Mutating a helical minibinder against a MaoC-like protein

Our target is a MaoC-like domain-containing protein from Actinomycetes. The site we are looking at spans two helical stretches and their adjoining loops. It is rich in glycine and proline, with a tryptophan and several charged side chains among them.

Here is the target's sequence: MTAAAPGETSSTPPVEVTQPLIDGLVGLGGYTHPLFNPGPREWAEGARAPMPGQGILLLMGGLVEQSGLLDHAIALVELREVRFRKMVKAGTTLHVELTPGESRETSGGKVIQHYRWVAVDGAGDHVVEATALMLVRPA

And here is the starting binder, 68 residues long: NNGKRMPREEFIRRMDVLYQRKKALQRQKAEALARRGGAAEAARLLAQILQVRRDREALYQEYVASQQ

A model of the two together, with the target as the first chain:
Amino acid sequence: MTAAAPGETSSTPPVEVTQPLIDGLVGLGGYTHPLFNPGPREWAEGARAPMPGQGILLLMGGLVEQSGLLDHAIALVELREVRFRKMVKAGTTLHVELTPGESRETSGGKVIQHYRWVAVDGAGDHVVEATALMLVRPA
Amino acid sequence: NNGKRMPREEFIRRMDVLYQRKKALQRQKAEALARRGGAAEAARLLAQILQVRRDREALYQEYVASQQ
């Protein structure tokens, strides 16, 4: 195993969280909880389902993949210390900041690389924080 | 919308139609999943649920636009 690169943070392009995206994920996930299913009078007051936290995790994975930042990745093995810092509603713009951390070699000649994954909104606030352990091929 | 405002109670009534349709589709989907061989019907019902959710968003946007 070669030494890991310095802990330089990389950023993905952003995505806009739209209400159709939220509603699609709520529907696909089969959510029935009232938080995700406001009634007609609540809609008249402007209430709409927020993005489920797991939906944000899904978007983070897609953003990182599309950015090419983990082209050597084989699989996500583990998410540790996941924190949901802020509710996300339609109109929010998110991107991911990704910082490499420690690594270790596996018995199969691959590497478990730690990354700090942070979803950041348009105001610069952390929305979701996690440590992702990725199985990667060595360069 | 040129001079036509959707009244709040009209919006609520139209939204309730979509809300009740969504609930009925959700029940039908749950019933289909409980049956042997119901997966194809459940997938079709899911597609209809997703369409109703889009229709609700469209109605909301129509309402908001009419208030301006």

Whenever I call a design better or worse, that judgment comes from a calculation, as do the structures, and none of it has been measured.

The binder's first helix runs along target Asn37 to Glu45, crossing Pro40, Trp43 and Ala44. Its second helix meets target Asp23, Gly27, Trp43 and Arg48. In each round, a mutation is made in the best design so far, which I call the reference, and is carried forward only if it improves on it.

We begin with isoleucine 12 to valine, which is predicted to be neutral. On the binder's first helix, Ile12 rests against target Pro40, Arg41 and Ala44. Valine, a carbon smaller, keeps the proline and arginine but no longer reaches the alanine. That contact seems dispensable, and the starting design remains the reference.

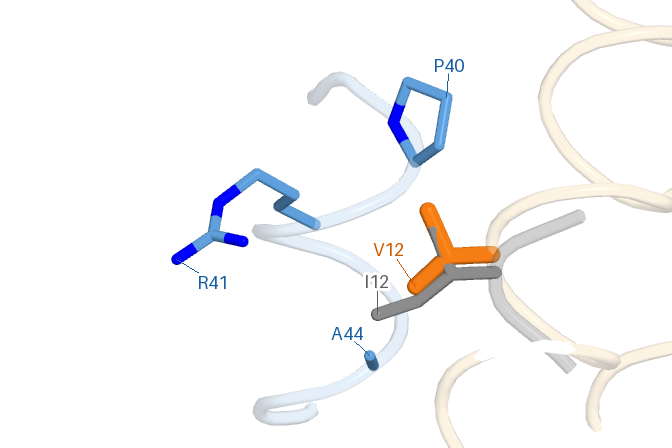
Isoleucine 12 to valine beside target Pro40, Arg41 and Ala44, with the old side chain gray, the new one orange and target residues blue. Only one of the repeated predictions is pictured each time, with dashes for its possible hydrogen bonds; only those that persist from model to model count as bonds in the text.

Next is isoleucine 12 to lysine, and it comes out far behind in the prediction. The binder can no longer be placed reliably on the target, so there are no new contacts to read. Plausibly, a positive charge is unwelcome against target Pro40 and beside the positive Arg41.

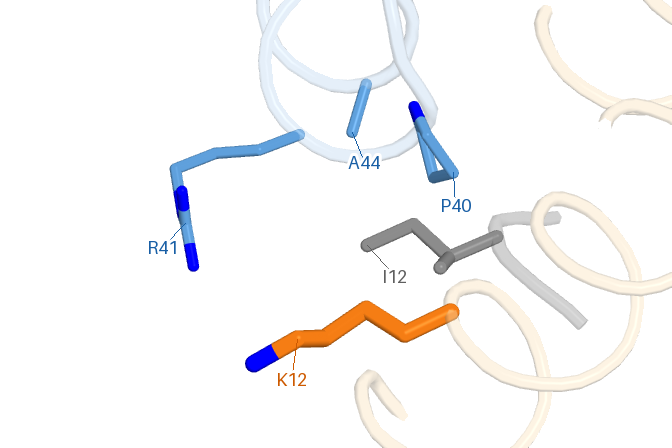
Isoleucine 12 to lysine, with target Pro40, Arg41 and Ala44.

Arginine 8 to lysine comes out level with the reference. Near the start of the first helix, either side chain touches target Ala44 and forms a salt bridge with target Glu45, so either positive group appears to serve. Binder Tyr60 loses touch with target Gly46 at no evident cost.

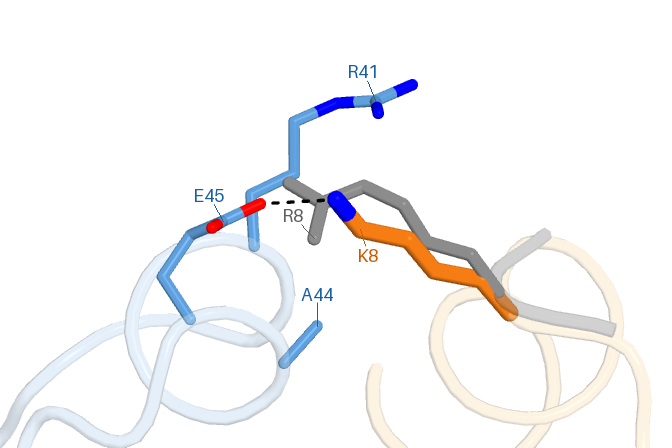
Arginine 8 to lysine, near target Arg41, Ala44 and Glu45.

Isoleucine 12 to tryptophan is predicted to be strongly deleterious, and no dependable bound arrangement emerges. The large indole ring probably cannot fit where isoleucine lay against target Pro40 and Ala44, however hydrophobic it is.

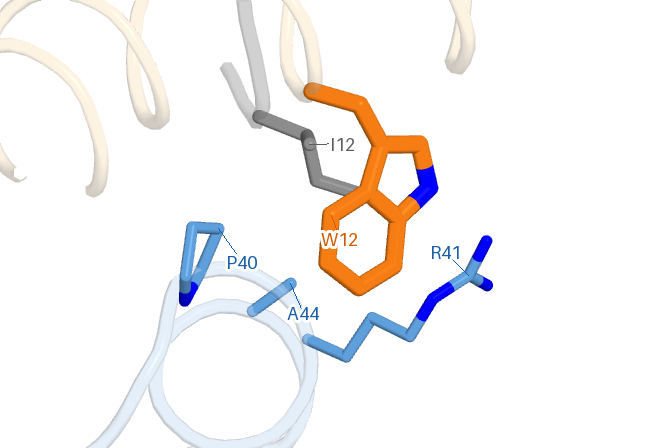
Isoleucine 12 to tryptophan, with target Pro40, Arg41 and Ala44.

With glutamate 9 to alanine, the prediction is essentially unchanged. Binder Glu9, on the first helix, forms a salt bridge with target Arg41, while alanine makes no lasting contact. Salt bridges near solvent often add little, since water competes for both charges, and that may be the case here.

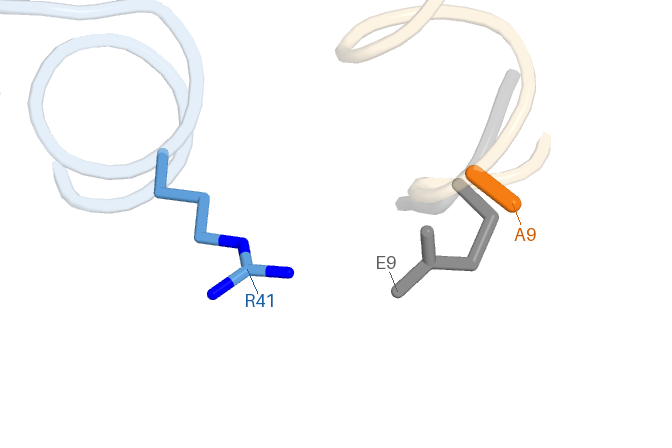
Glutamate 9 to alanine, opposite target Arg41.

Glutamate 9 to glutamine is predicted to be neutral too. Glutamine has a similar shape without the charge, and it lets go of target Arg41, while binder Tyr60 slips off target Gly46. We keep glutamate, though its salt bridge looks optional.

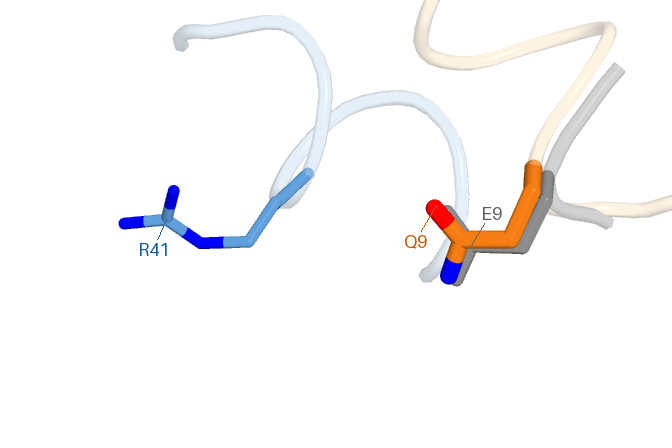
Glutamate 9 to glutamine, opposite target Arg41.

Now take methionine 15 to tyrosine, which falls far behind in the prediction. Binder Met15 extends from the first helix to lie against the rings of target Pro40 and Trp43. With tyrosine, the complex has no trustworthy structure. I would infer that a broad, rigid ring cannot settle where methionine does.

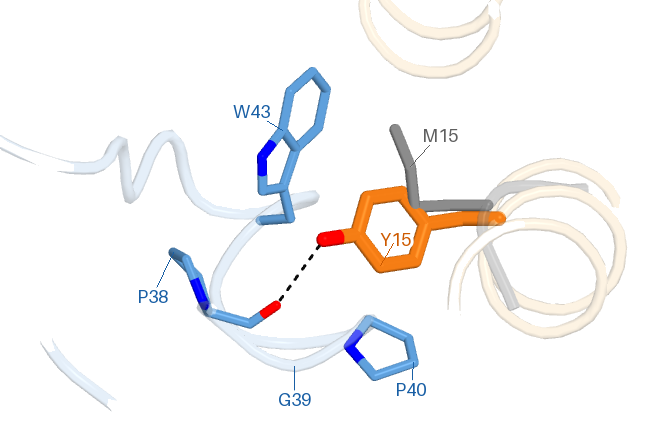
Methionine 15 to tyrosine, among target Pro38, Gly39, Pro40 and Trp43.

Methionine 15 to isoleucine comes out about even. Isoleucine preserves the nonpolar contact with target Pro40 and Trp43. Elsewhere, binder Gln26 gains a hydrogen bond to target Asn37 and binder Leu46 reaches target Gly27, while binder Arg8, Phe11 and Ile12 lose some packing. These shifts may offset one another, and methionine stays.

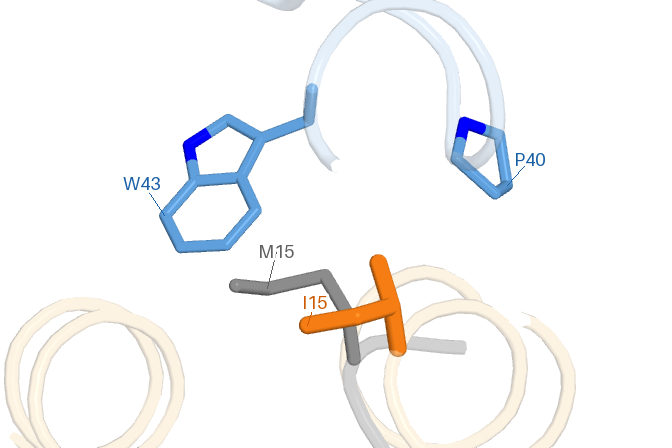
Methionine 15 to isoleucine, with target Pro40 and Trp43.

On the second helix, glutamate 57 to lysine is predicted to be highly deleterious. Binder Glu57 touches target Gln19 and forms a salt bridge with target Arg48, but it also sits near the negative target Asp23. Lysine might have relieved that repulsion, yet it leaves the binder's placement uncertain. Turning attraction to Arg48 into repulsion seems to matter more.

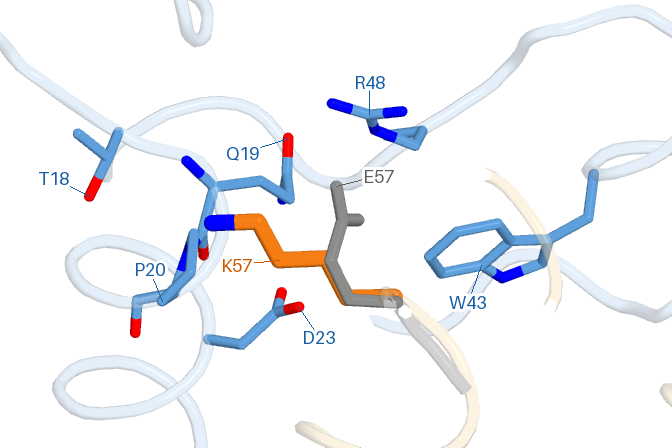
Glutamate 57 to lysine, overlaid on the reference's pose, with target Gln19, Asp23, Trp43 and Arg48.

Methionine 15 to lysine comes out far behind, with no convincing model of the complex. Lysine is long and flexible like methionine, but its charged tip would presumably have to shed water to sit against target Pro40 and Trp43.

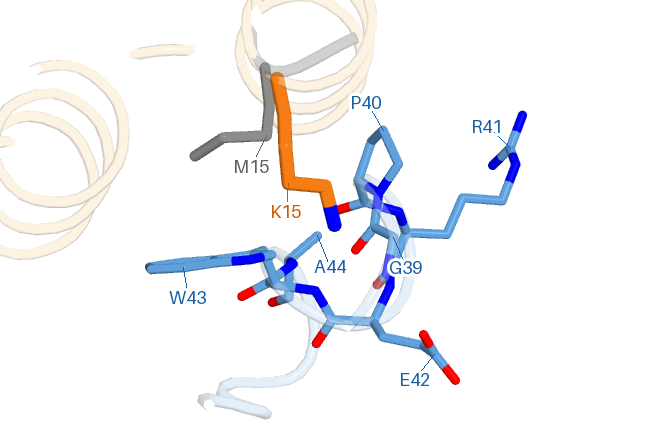
Methionine 15 to lysine, overlaid on the reference's pose, near target Pro40 and Trp43.

For phenylalanine 11 to tryptophan, the predicted effect is severely deleterious. The phenyl ring, on the first helix, lies against target Trp43 and Ala44, and the variant finds no well-defined position. Both side chains are aromatic, so size or shape is the likely problem.

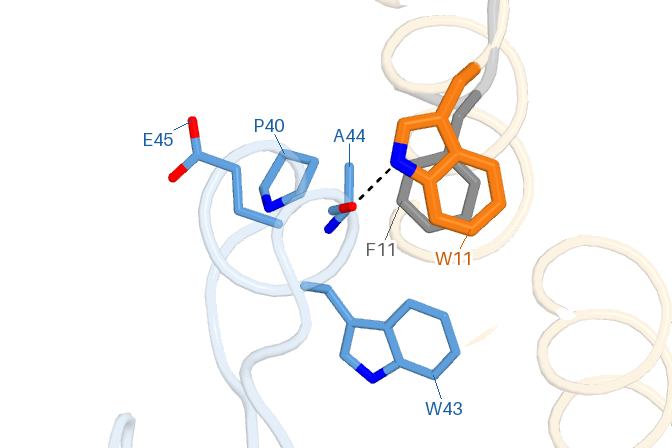
Phenylalanine 11 to tryptophan, with target Pro40, Trp43, Ala44 and Glu45.

Lysine 29 to tyrosine comes out far ahead in the prediction. The lysine, farther along the first helix, had no stable contact with the target. Tyrosine lies against target Gly30 and hydrogen-bonds to the backbone of target Leu28. Glycine leaves the main chain exposed, which plausibly suits a flat ring tipped with a hydroxyl.

Nearby, binder Gln26 gains hydrogen bonds to target Asn37 and the backbone of target Tyr31, and binder Leu46 meets target Gly27. In exchange, binder Leu50 leaves that glycine, and binder Arg8 and Ile12 leave target Ala44. The Tyr29 design becomes the reference.

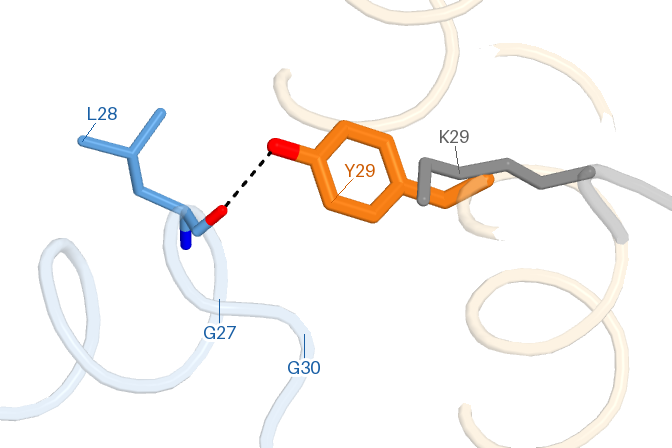
Lysine 29 to tyrosine, beside target Gly27, Leu28 and Gly30.

In that design, methionine 15 to arginine is predicted to be strongly deleterious. Where methionine lay against target Pro40 and Trp43, arginine yields no reliable complex. Together with lysine, it suggests that this nonpolar spot rejects positive charge.

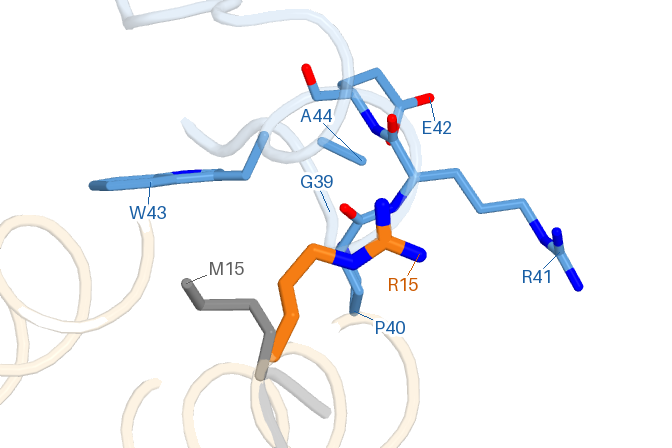
Methionine 15 to arginine, overlaid on the reference's pose, near target Pro40 and Trp43.

Isoleucine 12 to aspartate lands far behind in the prediction. In this reference, isoleucine leans on target Arg41, so you might expect an acid to pair with it. Instead, aspartate holds no contact, binder Arg8 loses its salt bridge to target Glu45, and binder Asp16 comes off target Pro40. Charge of either sign seems to unsettle this position.

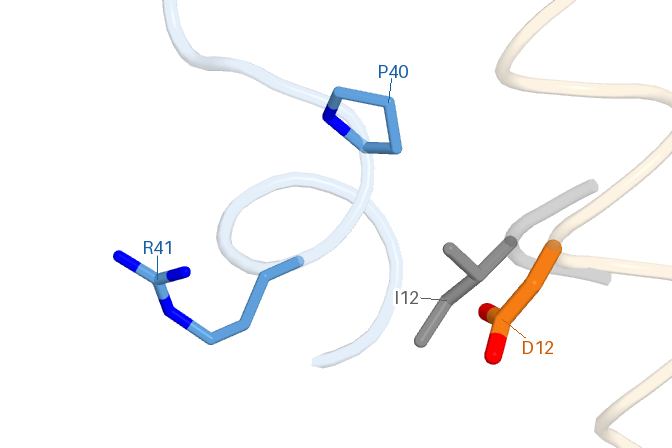
Isoleucine 12 to aspartate, with target Pro40 and Arg41.

Leucine 46 to valine is predicted to be deleterious. From the second helix, leucine covers target Gly27 and Leu28, whereas the shorter valine reaches only Leu28. Binder Gln26 also loses its hydrogen bond to target Asn37, and a regained salt bridge between binder Glu9 and target Arg41 does not compensate. Leucine's reach appears useful.

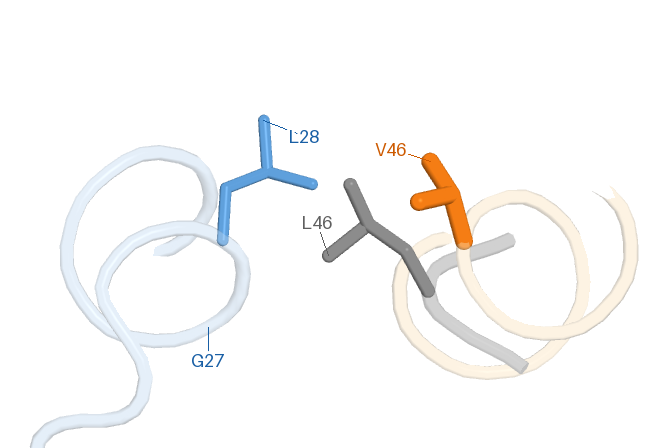
Leucine 46 to valine, beside target Gly27 and Leu28.

Lysine 22 to arginine comes out far behind the reference. Like lysine, arginine hydrogen-bonds from the first helix to target Asn37, and it also presses against that residue. Binder Arg8, Glu9 and Ile12 even recover contacts. But binder Gln26 loses its hydrogen bonds to target Tyr31 and Asn37, and binder Tyr29 loses its bond to target Leu28. The bulkier arginine may keep its own partner at its neighbors' expense.

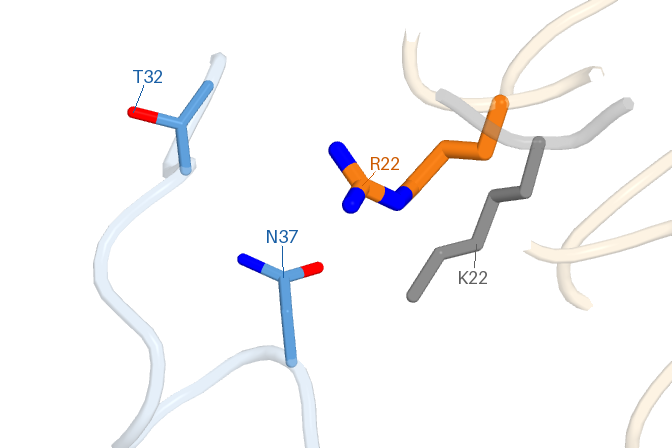
Lysine 22 to arginine, near target Thr32 and Asn37.

Lysine 22 to leucine is predicted to be beneficial. Leucine gives up the hydrogen bond and only grazes target Asn37. However, binder Arg53 now bonds to that asparagine, as it did at the start, while binder Gln26 settles against target Thr32 and binder Glu57 against target Trp43. Perhaps a shorter, uncharged residue leaves Asn37 to better-placed partners. Leu22 joins Tyr29 in the reference.

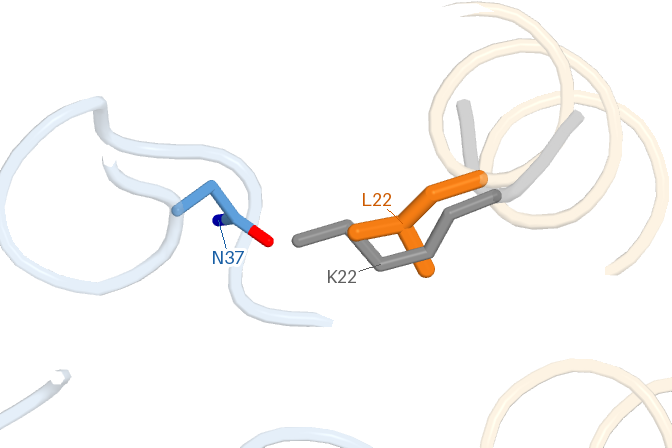
Lysine 22 to leucine, near target Asn37.

Arginine 56 to methionine comes out ahead in the prediction. On the second helix, arginine lay along target Trp43 and hydrogen-bonded to the backbone of target Pro38. Methionine keeps only the tryptophan contact, and may cover the ring without the cost of partly burying a charge. Binder Arg8 returns to target Ala44, while binder Glu57 leaves Trp43. We carry Met56 forward.

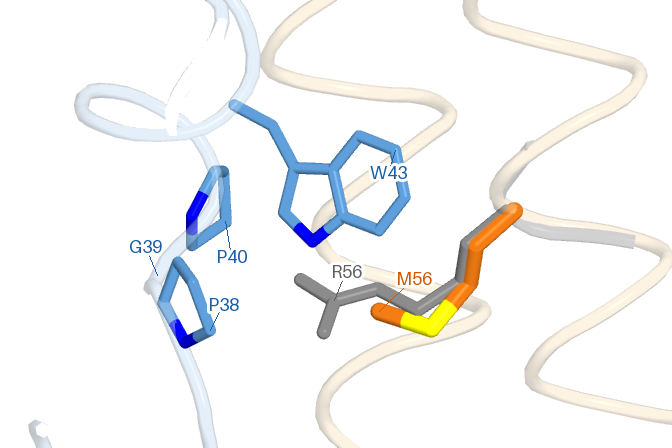
Arginine 56 to methionine, with target Pro38, Gly39, Pro40 and Trp43.

Methionine 56 to leucine is predicted to be deleterious, so methionine stays. Leucine still touches target Trp43. Binder Tyr19 gains a hydrogen bond to the backbone of target Asn37, and binder Arg8 loses target Ala44. These contacts do not really explain the result, though unbranched methionine may fit the ring more closely.

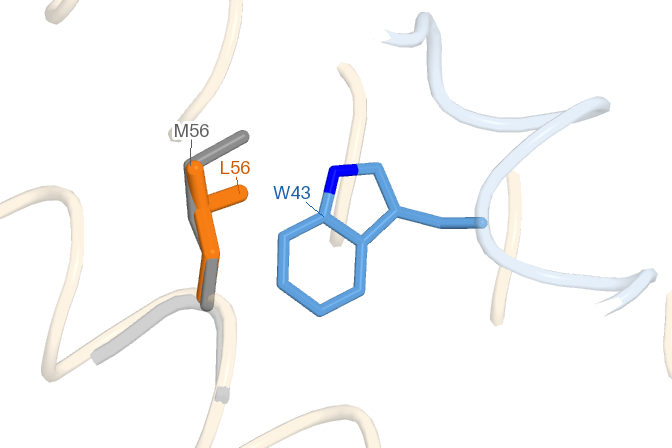
Methionine 56 to leucine, beside target Trp43.

The best design overall therefore combines lysine 29 to tyrosine, lysine 22 to leucine and arginine 56 to methionine. It comes out far ahead of the start, with a confidently predicted interface.

Here is its sequence: NNGKRMPREEFIRRMDVLYQRLKALQRQYAEALARRGGAAEAARLLAQILQVRRDMEALYQEYVASQQ

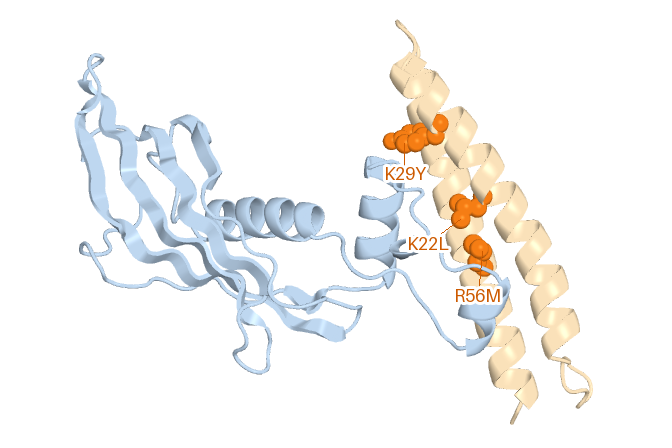
The whole final complex, with the target pale blue, the binder pale orange and side chains that differ from the start as orange spheres.

So what does this target want? Around target Pro40, Trp43 and Ala44, the predictions favor nonpolar side chains of closely matched size: phenylalanine at binder position 11, isoleucine or valine at 12, methionine or isoleucine at 15, and methionine at 56. Along target Gly27 to Gly30, they favor tyrosine at binder position 29 and leucine at 46. Near target Asn37, they prefer leucine at binder position 22, with binder Gln26 and Arg53 supplying the hydrogen bonds. They also favor keeping binder Glu57 opposite target Arg48, while binder position 8 accepts lysine and position 9 can do without its charge.

On the binder, the predictions argue against charge at 12, positive charge at 15 or 57, bulky rings at 12 or 15, a larger ring at 11, arginine at 22 and a shorter side chain at 46.